Q: The target is glutaredoxin from Actinomycetes: MHEVTVMTREGCHACADAISDVRRICAELGVSWSEQDVDADPELRAEYGDRIPVFLIDGVEHGYWKIEEDRFRRALAR

The starting nanobody, numbered sequentially along its chain, is: QVQLVETGGGLVQAGGSLRLSCAASGNISSIDNMGWFRQAPGKQRELVAAILPGGNIYYADSVKGRFTISRDNTKGSVYLQMNSLKPEDTAVYYCAAVLTEDGDRPVFYWGRGTQVTVSS

The predicted pose of the binder on its target:
Amino acid sequence: MHEVTVMTREGCHACADAISDVRRICAELGVSWSEQDVDADPELRAEYGDRIPVFLIDGVEHGYWKIEEDRFRRALAR
Amino acid sequence: QVQLVETGGGLVQAGGSLRLSCAASGNISSIDNMGWFRQAPGKQRELVAAILPGGNIYYADSVKGRFTISRDNTKGSVYLQMNSLKPEDTAVYYCAAVLTEDGDRPVFYWGRGTQVTVSS
């Protein structure tokens, strides 16, 4: 069972669009997901803040900016 | 490694058009995502448009129908055609690229930025 994390920031429009895709696909596949505000932690802000939205699968960076649905589904099926 | 250089910025009246170009040099065969971000003074840098290797394209709602992103994979170039410009489009525009080499973590590269100023 995989776990998806989306690194985001408050007021980020691209992040909102990405969350919409993640929520839909994860619900269809029964996959757990969560949103992480990068500004809640200085280390997360330093690591991800300039690159948001960032998508992690099981803590490993999978993609950036926009969900590529087929690629994302394939990664979650493994 | 990759260097990104933006051109095409400038001063334009509202309703006008500009075309931004971003030339990549170096190991351009490793480039995956390319995109344009913008940052106005005192504001967060925001993603404006992106084009992914599979052909998926993202546009921010504020620019849909007015901006068009395209890329030339053989040259490692990305372009942003900006039509119907508004004063709220005023910002420094940054080209960005994500590179993934075999088995390595992705590396992000940023251009130096080009100023776009839209006067009313």

A: All structures and binding outcomes here are computed, not measured.

Q: How would you describe the impact of G35V with F108Y on binding?

A: Strongly negative, by prediction. Binder G35, in CDR1, grazes target W65, while F108, in CDR3, rests against target R51, Y64 and W65. Both replacements add bulk near W65, so crowding is plausible, but the variant has no reliable pose to confirm it. The starting design remains the incumbent.

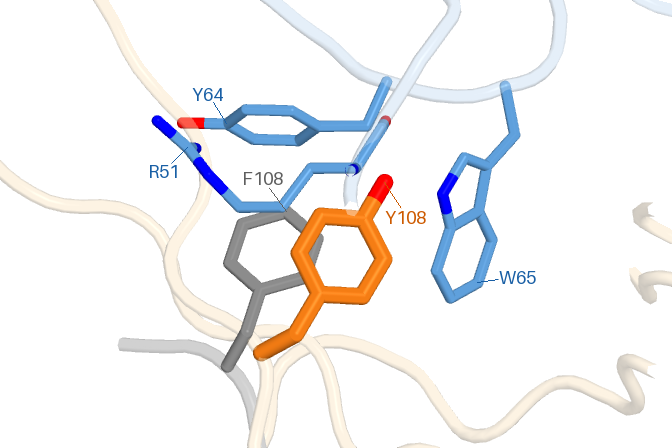
F108Y is overlaid on the earlier pose near target R51, Y64 and W65, with the old side chain gray, the new orange and target residues blue. The close-ups each come from a single predicted structure, whose polar contacts are dashed; the discussion ignores those that don't recur across predictions.

Q: Should the combination of N33D, P106V and F108P be avoided?

A: Yes, predicted binding drops sharply. Binder N33, in CDR1, hydrogen-bonds to the backbone of target Y64 and touches W65, while P106, in CDR3, leans on Y64. With F108 also replaced, three contacts around the same aromatic pair change together. No dependable pose emerges, and no single replacement can be blamed.

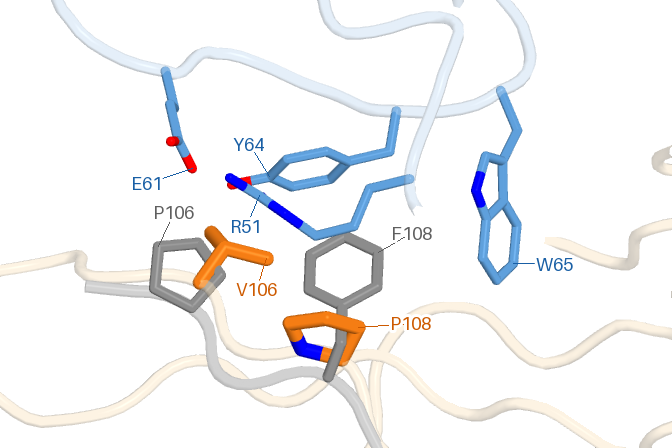
P106V and F108P are overlaid on the earlier pose beside target R51, E61, Y64 and W65.

Q: Imagine a binder differing from the incumbent only by G35Q and F108M. How would its affinity compare?

A: Much lower, as modelled, with no settled pose. Glutamine puts a long polar side chain beside target W65 where there was none, and methionine trades the ring at binder 108 for a flexible chain. Either could disturb the fit.

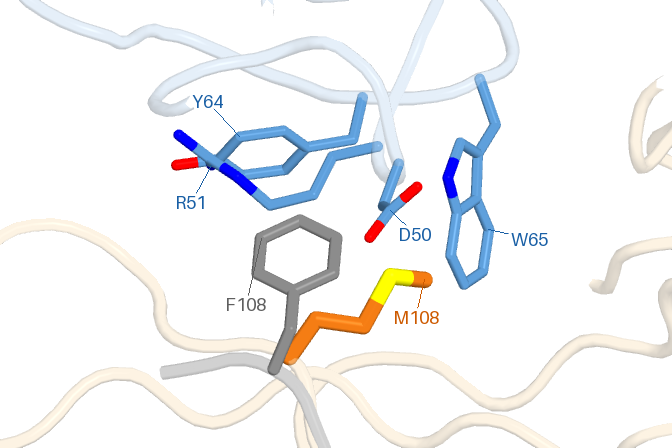
F108M is overlaid on the earlier pose near target D50, R51, Y64 and W65.

Q: Does binding get worse or better with R105F, P106V and F108Y?

A: Far worse, the prediction says. Binder R105, in CDR3, forms salt bridges with target E47 and E61, which phenylalanine cannot make. The other replacements alter two contacts with target Y64. The variant's placement is uncertain, so their shares are unknown.

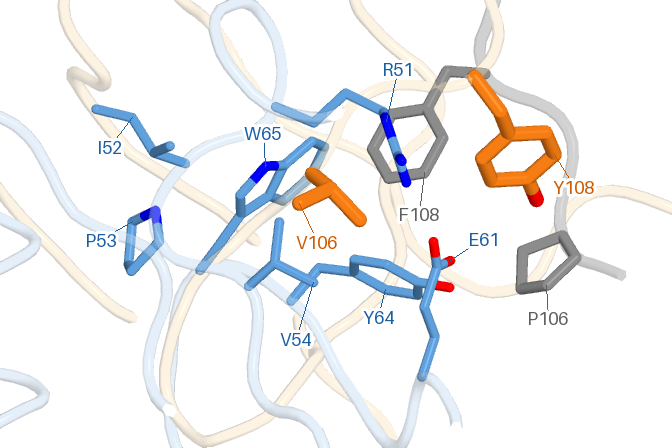
F108Y and P106V are overlaid on the earlier pose near target R51, E61, Y64 and W65.

Q: Describe the change in predicted affinity from P106L.

A: It falls steeply, and this round isolates one replacement. Binder P106 sits against target Y64, whereas the leucine variant finds no convincing pose. Leucine is hydrophobic too, but it reaches farther, suggesting that space here is limited.

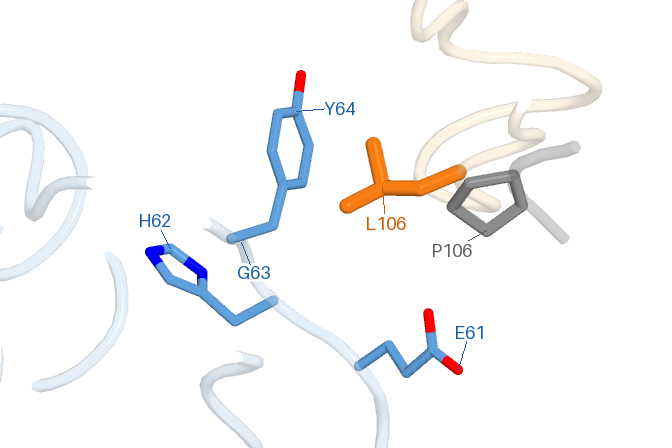
P106L is shown with target E61, H62, G63 and Y64.

Q: What impact do I57Q and F108W have on binding?

A: A large negative one is predicted. Binder I57, in CDR2, only brushes target K66, while F108 is central to the packing. Tryptophan may be too big to fit among target R51, Y64 and W65, but that is an inference from a paired change without a trustworthy pose.

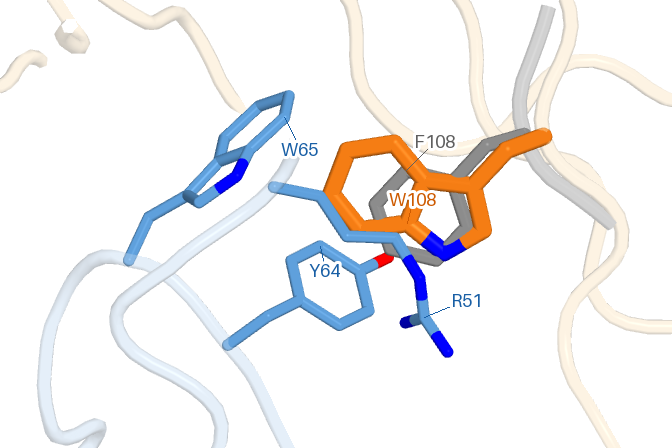
F108W is shown with target R51, Y64 and W65.

Q: Should N33D on its own be avoided?

A: In this incumbent, yes: predicted binding drops. Binder N33 bonds to the backbone of target Y64 and touches W65. Aspartate still hydrogen-bonds to Y64, but the W65 contact goes, as does the salt bridge from binder R105 to target E61. Unlike asparagine, its side chain cannot donate a hydrogen bond, which may matter in this setting.

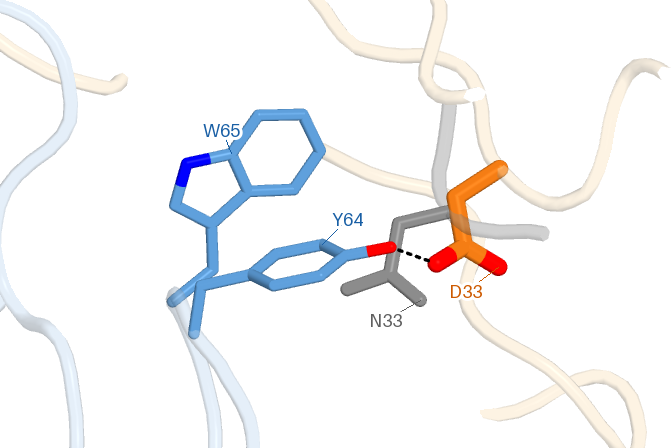
N33D is shown with target Y64 and W65.

Q: Suppose only A50S, L52I and Y58E are introduced. How would affinity compare?

A: It is expected to be much lower. In CDR2, A50 touches target W65, L52 meets K66 and E68, and Y58 lies against target A14, D17 and K66, hydrogen-bonding to D17. Glutamate would bring a negative charge toward that aspartate, and serine adds polarity beside W65. Without a credible pose, both explanations are tentative.

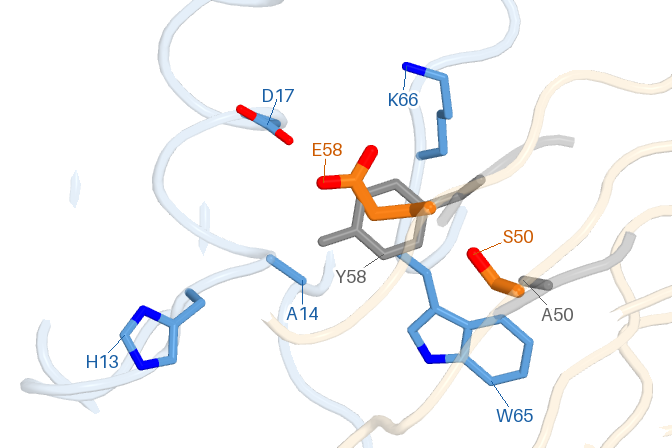
Y58E and A50S are shown with target H13, A14, D17, W65 and K66.

Q: Is binding worse or better with G35M and F108Y?

A: Much worse, as computed, and the pose is unresolved. Methionine may need more room beside target W65 than binder G35 leaves. Tyrosine also adds a hydroxyl to the packed ring at 108, so the cause stays ambiguous.

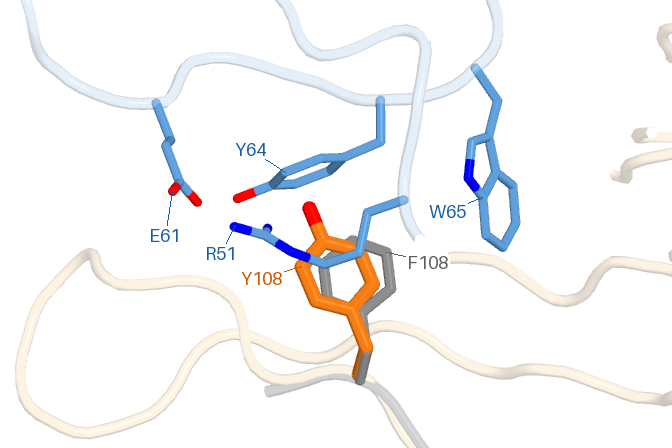
F108Y is overlaid on the earlier pose beside target R51, E61, Y64 and W65.

Q: How does predicted affinity change with L52W, I57L and Y58R?

A: It falls a long way. Arginine at binder 58 could in principle pair with target D17, but it gives up the tyrosine ring's packing. Tryptophan at 52 adds considerable bulk by target K66 and E68, while I57 has little contact to lose. No reliable pose shows which matters.

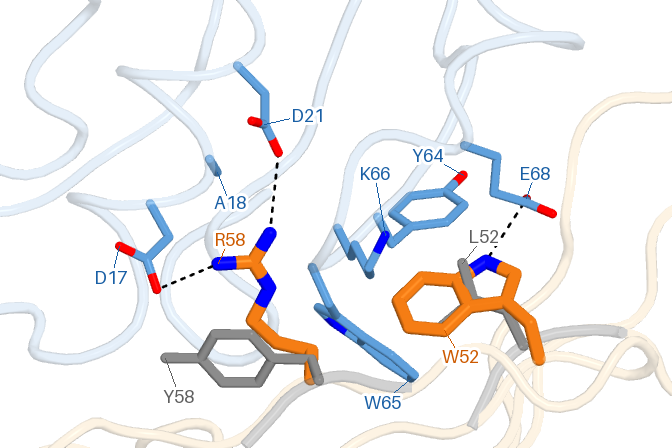
Y58R and L52W are shown with target residues including D17, W65, K66 and E68.

Q: How would you describe the impact of G35E, I57W and F108Q?

A: Very negative, according to the prediction. Glutamate at binder 35 and glutamine at 108 put a charge and a polar group around target W65, where burying them would probably be costly. Tryptophan enlarges the peripheral position 57. The resulting placement is too uncertain to interpret.

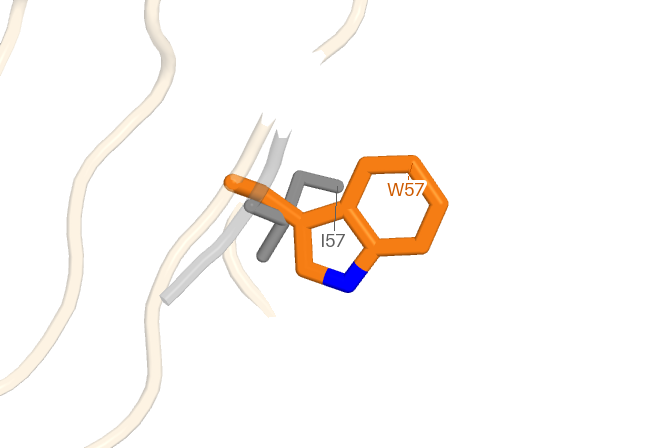
I57W is overlaid on the earlier pose, with no target residue close enough to draw.

Q: Should M34N with G35H be avoided?

A: Yes, modelled binding drops heavily, leaving no clear pose. Both CDR1 residues only skim target W65. Histidine might crowd it, and since residue 34 usually points into a nanobody's core, asparagine might unsettle the fold.

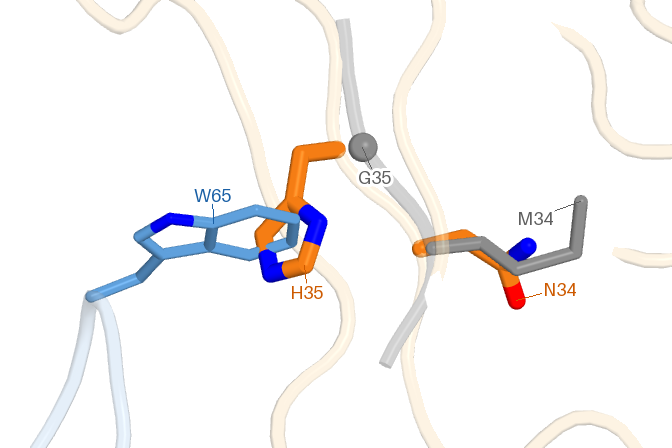
G35H and M34N are overlaid on the earlier pose beside target W65.

Q: Imagine the incumbent with just G103D and P106A. How would its affinity compare?

A: Higher, by prediction, and this becomes the incumbent. In CDR3, G103 has no lasting target contact, and D103 just reaches target R78. A106 keeps proline's contact with target Y64, adds H62, and forms a backbone-to-backbone hydrogen bond with E61. Alanine is small and has the backbone NH that proline lacks, which may let the loop settle against this strand, though the pair shares the credit.

Elsewhere, binder D32 gains a salt bridge to target R71 while nearing the like-charged E68, and F37 meets target R51. Binder R105 loses both salt bridges, and Q44 leaves target R9.

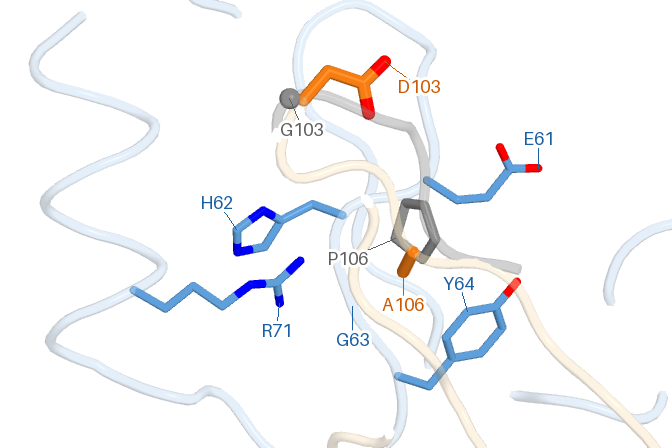
P106A and G103D are shown with the old binder overlaid on the new pose, near target E61, H62, Y64 and R71.

Q: Does F108I make binding worse or better?

A: Better, as predicted, so it is carried forward. Isoleucine touches the same target residues as phenylalanine: R51, Y64 and W65. A compact, branched hydrophobe may simply fit better.

New hydrogen bonds join binder N33 to the target K66 backbone, Q44 to target R9, and Y58 to the target A14 backbone. Binder D32 loses its salt bridge, F37 leaves target R51, and A50 leaves target W65.

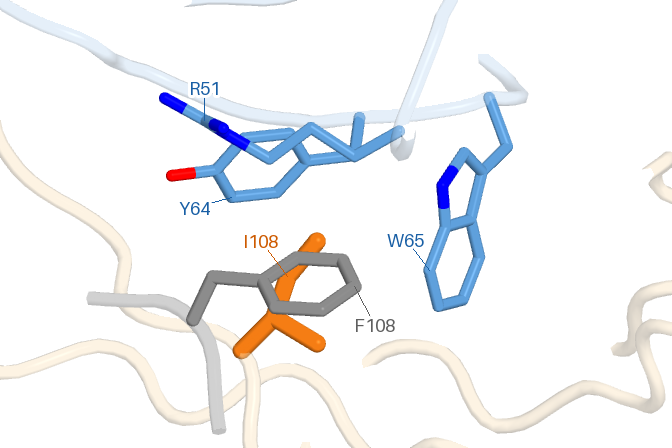
F108I is shown with target R51, Y64 and W65.

Q: Describe the change in predicted affinity from N33D with D104L.

A: It falls sharply. Binder D104, in CDR3, forms a salt bridge with target R78. Leucine gives that up to contact target I57 and V60, with a backbone hydrogen bond to H62. D33 still touches target W65, but loses the bonds to the Y64 and K66 backbones and sits near the negative E68.

Binder A106 also leaves target Y64. Binder A50 regains target W65, and D103 swaps packing on target R71 for a backbone hydrogen bond, but the gains apparently do not cover the losses.

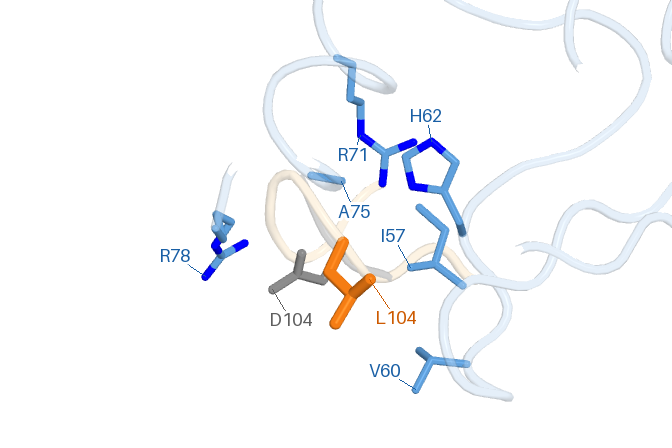
D104L is shown with target I57, V60, H62, R71, A75 and R78.

Q: What is the impact of T100H with D104L?

A: Strongly negative in the prediction, with no dependable pose. Binder T100, in CDR3, rests on target R71, and histidine puts a larger ring there. Leucine again removes the charge that pairs with target R78. That shared loss makes D104L a suspect, although it is not tested alone.

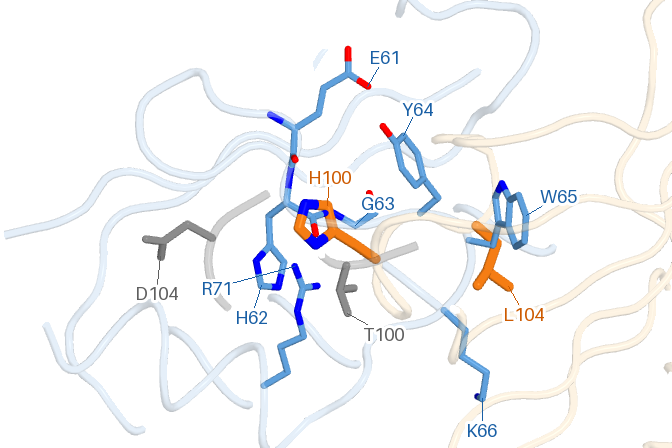
D104L and T100H are overlaid on the earlier pose near target H62, Y64, W65 and R71.

Q: Should N33D, L52F and T100H together be avoided?

A: No, predicted binding improves, and all three enter the incumbent. Binder H100 keeps the packing on target R71 and adds hydrogen bonds to E68 and R71, a role suited to a ring that can donate and accept. F52 keeps leucine's contacts with target K66 and E68 and also reaches W65. Binder F37, A50 and W110 regain target R51, W65 and D50, respectively.

D33 loses its backbone bonds and W65 contact and lies near target E68, although binder D32 no longer does. Since N33D alone is unfavorable in the starting design, the other two may be compensating for it.

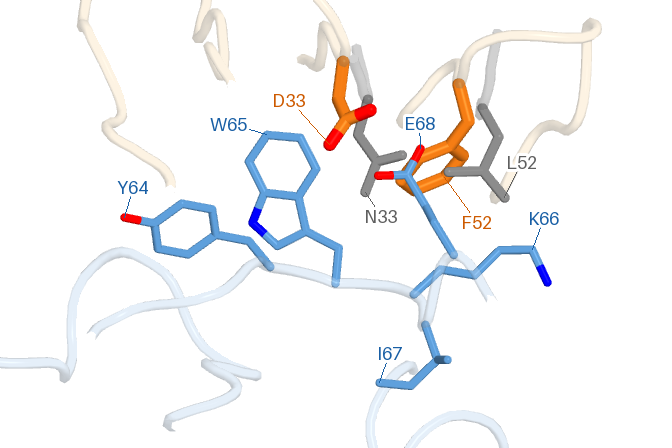
L52F and N33D are shown with target Y64, W65, K66, I67 and E68.

Q: Imagine adding only F52I and Y58W. How would affinity compare?

A: It is predicted to be lower, so the incumbent stands. Binder I52 keeps target K66 and E68 but no longer reaches W65. W58 keeps the contact with target A14, adds H13 and hydrogen-bonds to D17. Losing the ring against W65 may outweigh those gains, but the replacements are not separated.

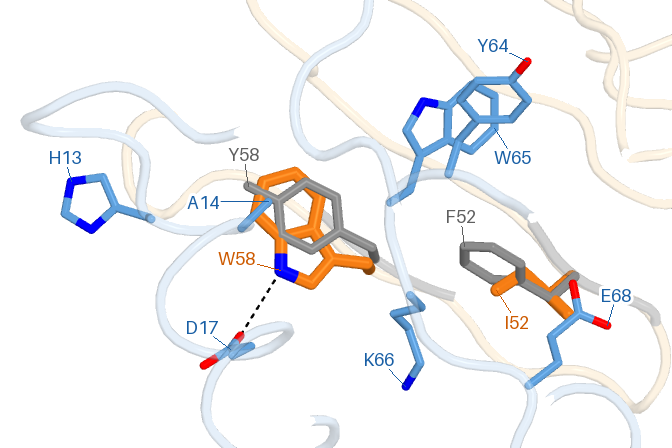
F52I and Y58W are shown with target residues including H13, A14, D17, W65 and K66.

Q: Which design is best overall?

A: The one carrying N33D, L52F, T100H, G103D, P106A and F108I, which has a confidently modelled interface and far better predicted binding than the start: QVQLVETGGGLVQAGGSLRLSCAASGNISSIDDMGWFRQAPGKQRELVAAIFPGGNIYYADSVKGRFTISRDNTKGSVYLQMNSLKPEDTAVYYCAAVLHEDDDRAVIYWGRGTQVTVSS

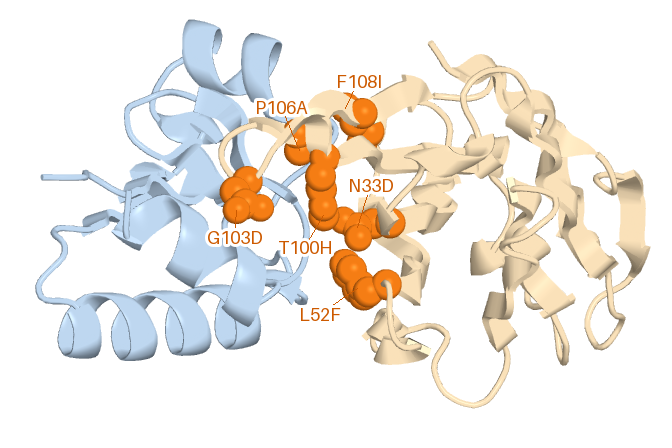
The whole final complex shows the target in pale blue, the binder in pale orange, and side chains that differ from the start as orange spheres.

Q: What does this target want from a binder?

A: The predictions favor hydrophobic packing around target W65, supplied by binder F37, L47, A50, F52, A96, V98 and I108, with the last two also covering target Y64. At 108, isoleucine is preferred to phenylalanine. At 106, they favor a small residue whose backbone can bond with target E61.

Beyond that patch, they favor polar and acidic CDR3 side chains: H100 bonds with target E68 and R71, while D103 and D104 form salt bridges with target R74 and R78. Binder Q44, Y58 and W110 add contacts with target R9, A14 and D50.

The predictions argue against leucine at 106 and, less directly because they come only in combinations, against enlarging G35, removing the charge at 104, or putting polar or larger residues at 108. D33 is best regarded as tolerated in this combination, with no evidence that it helps by itself.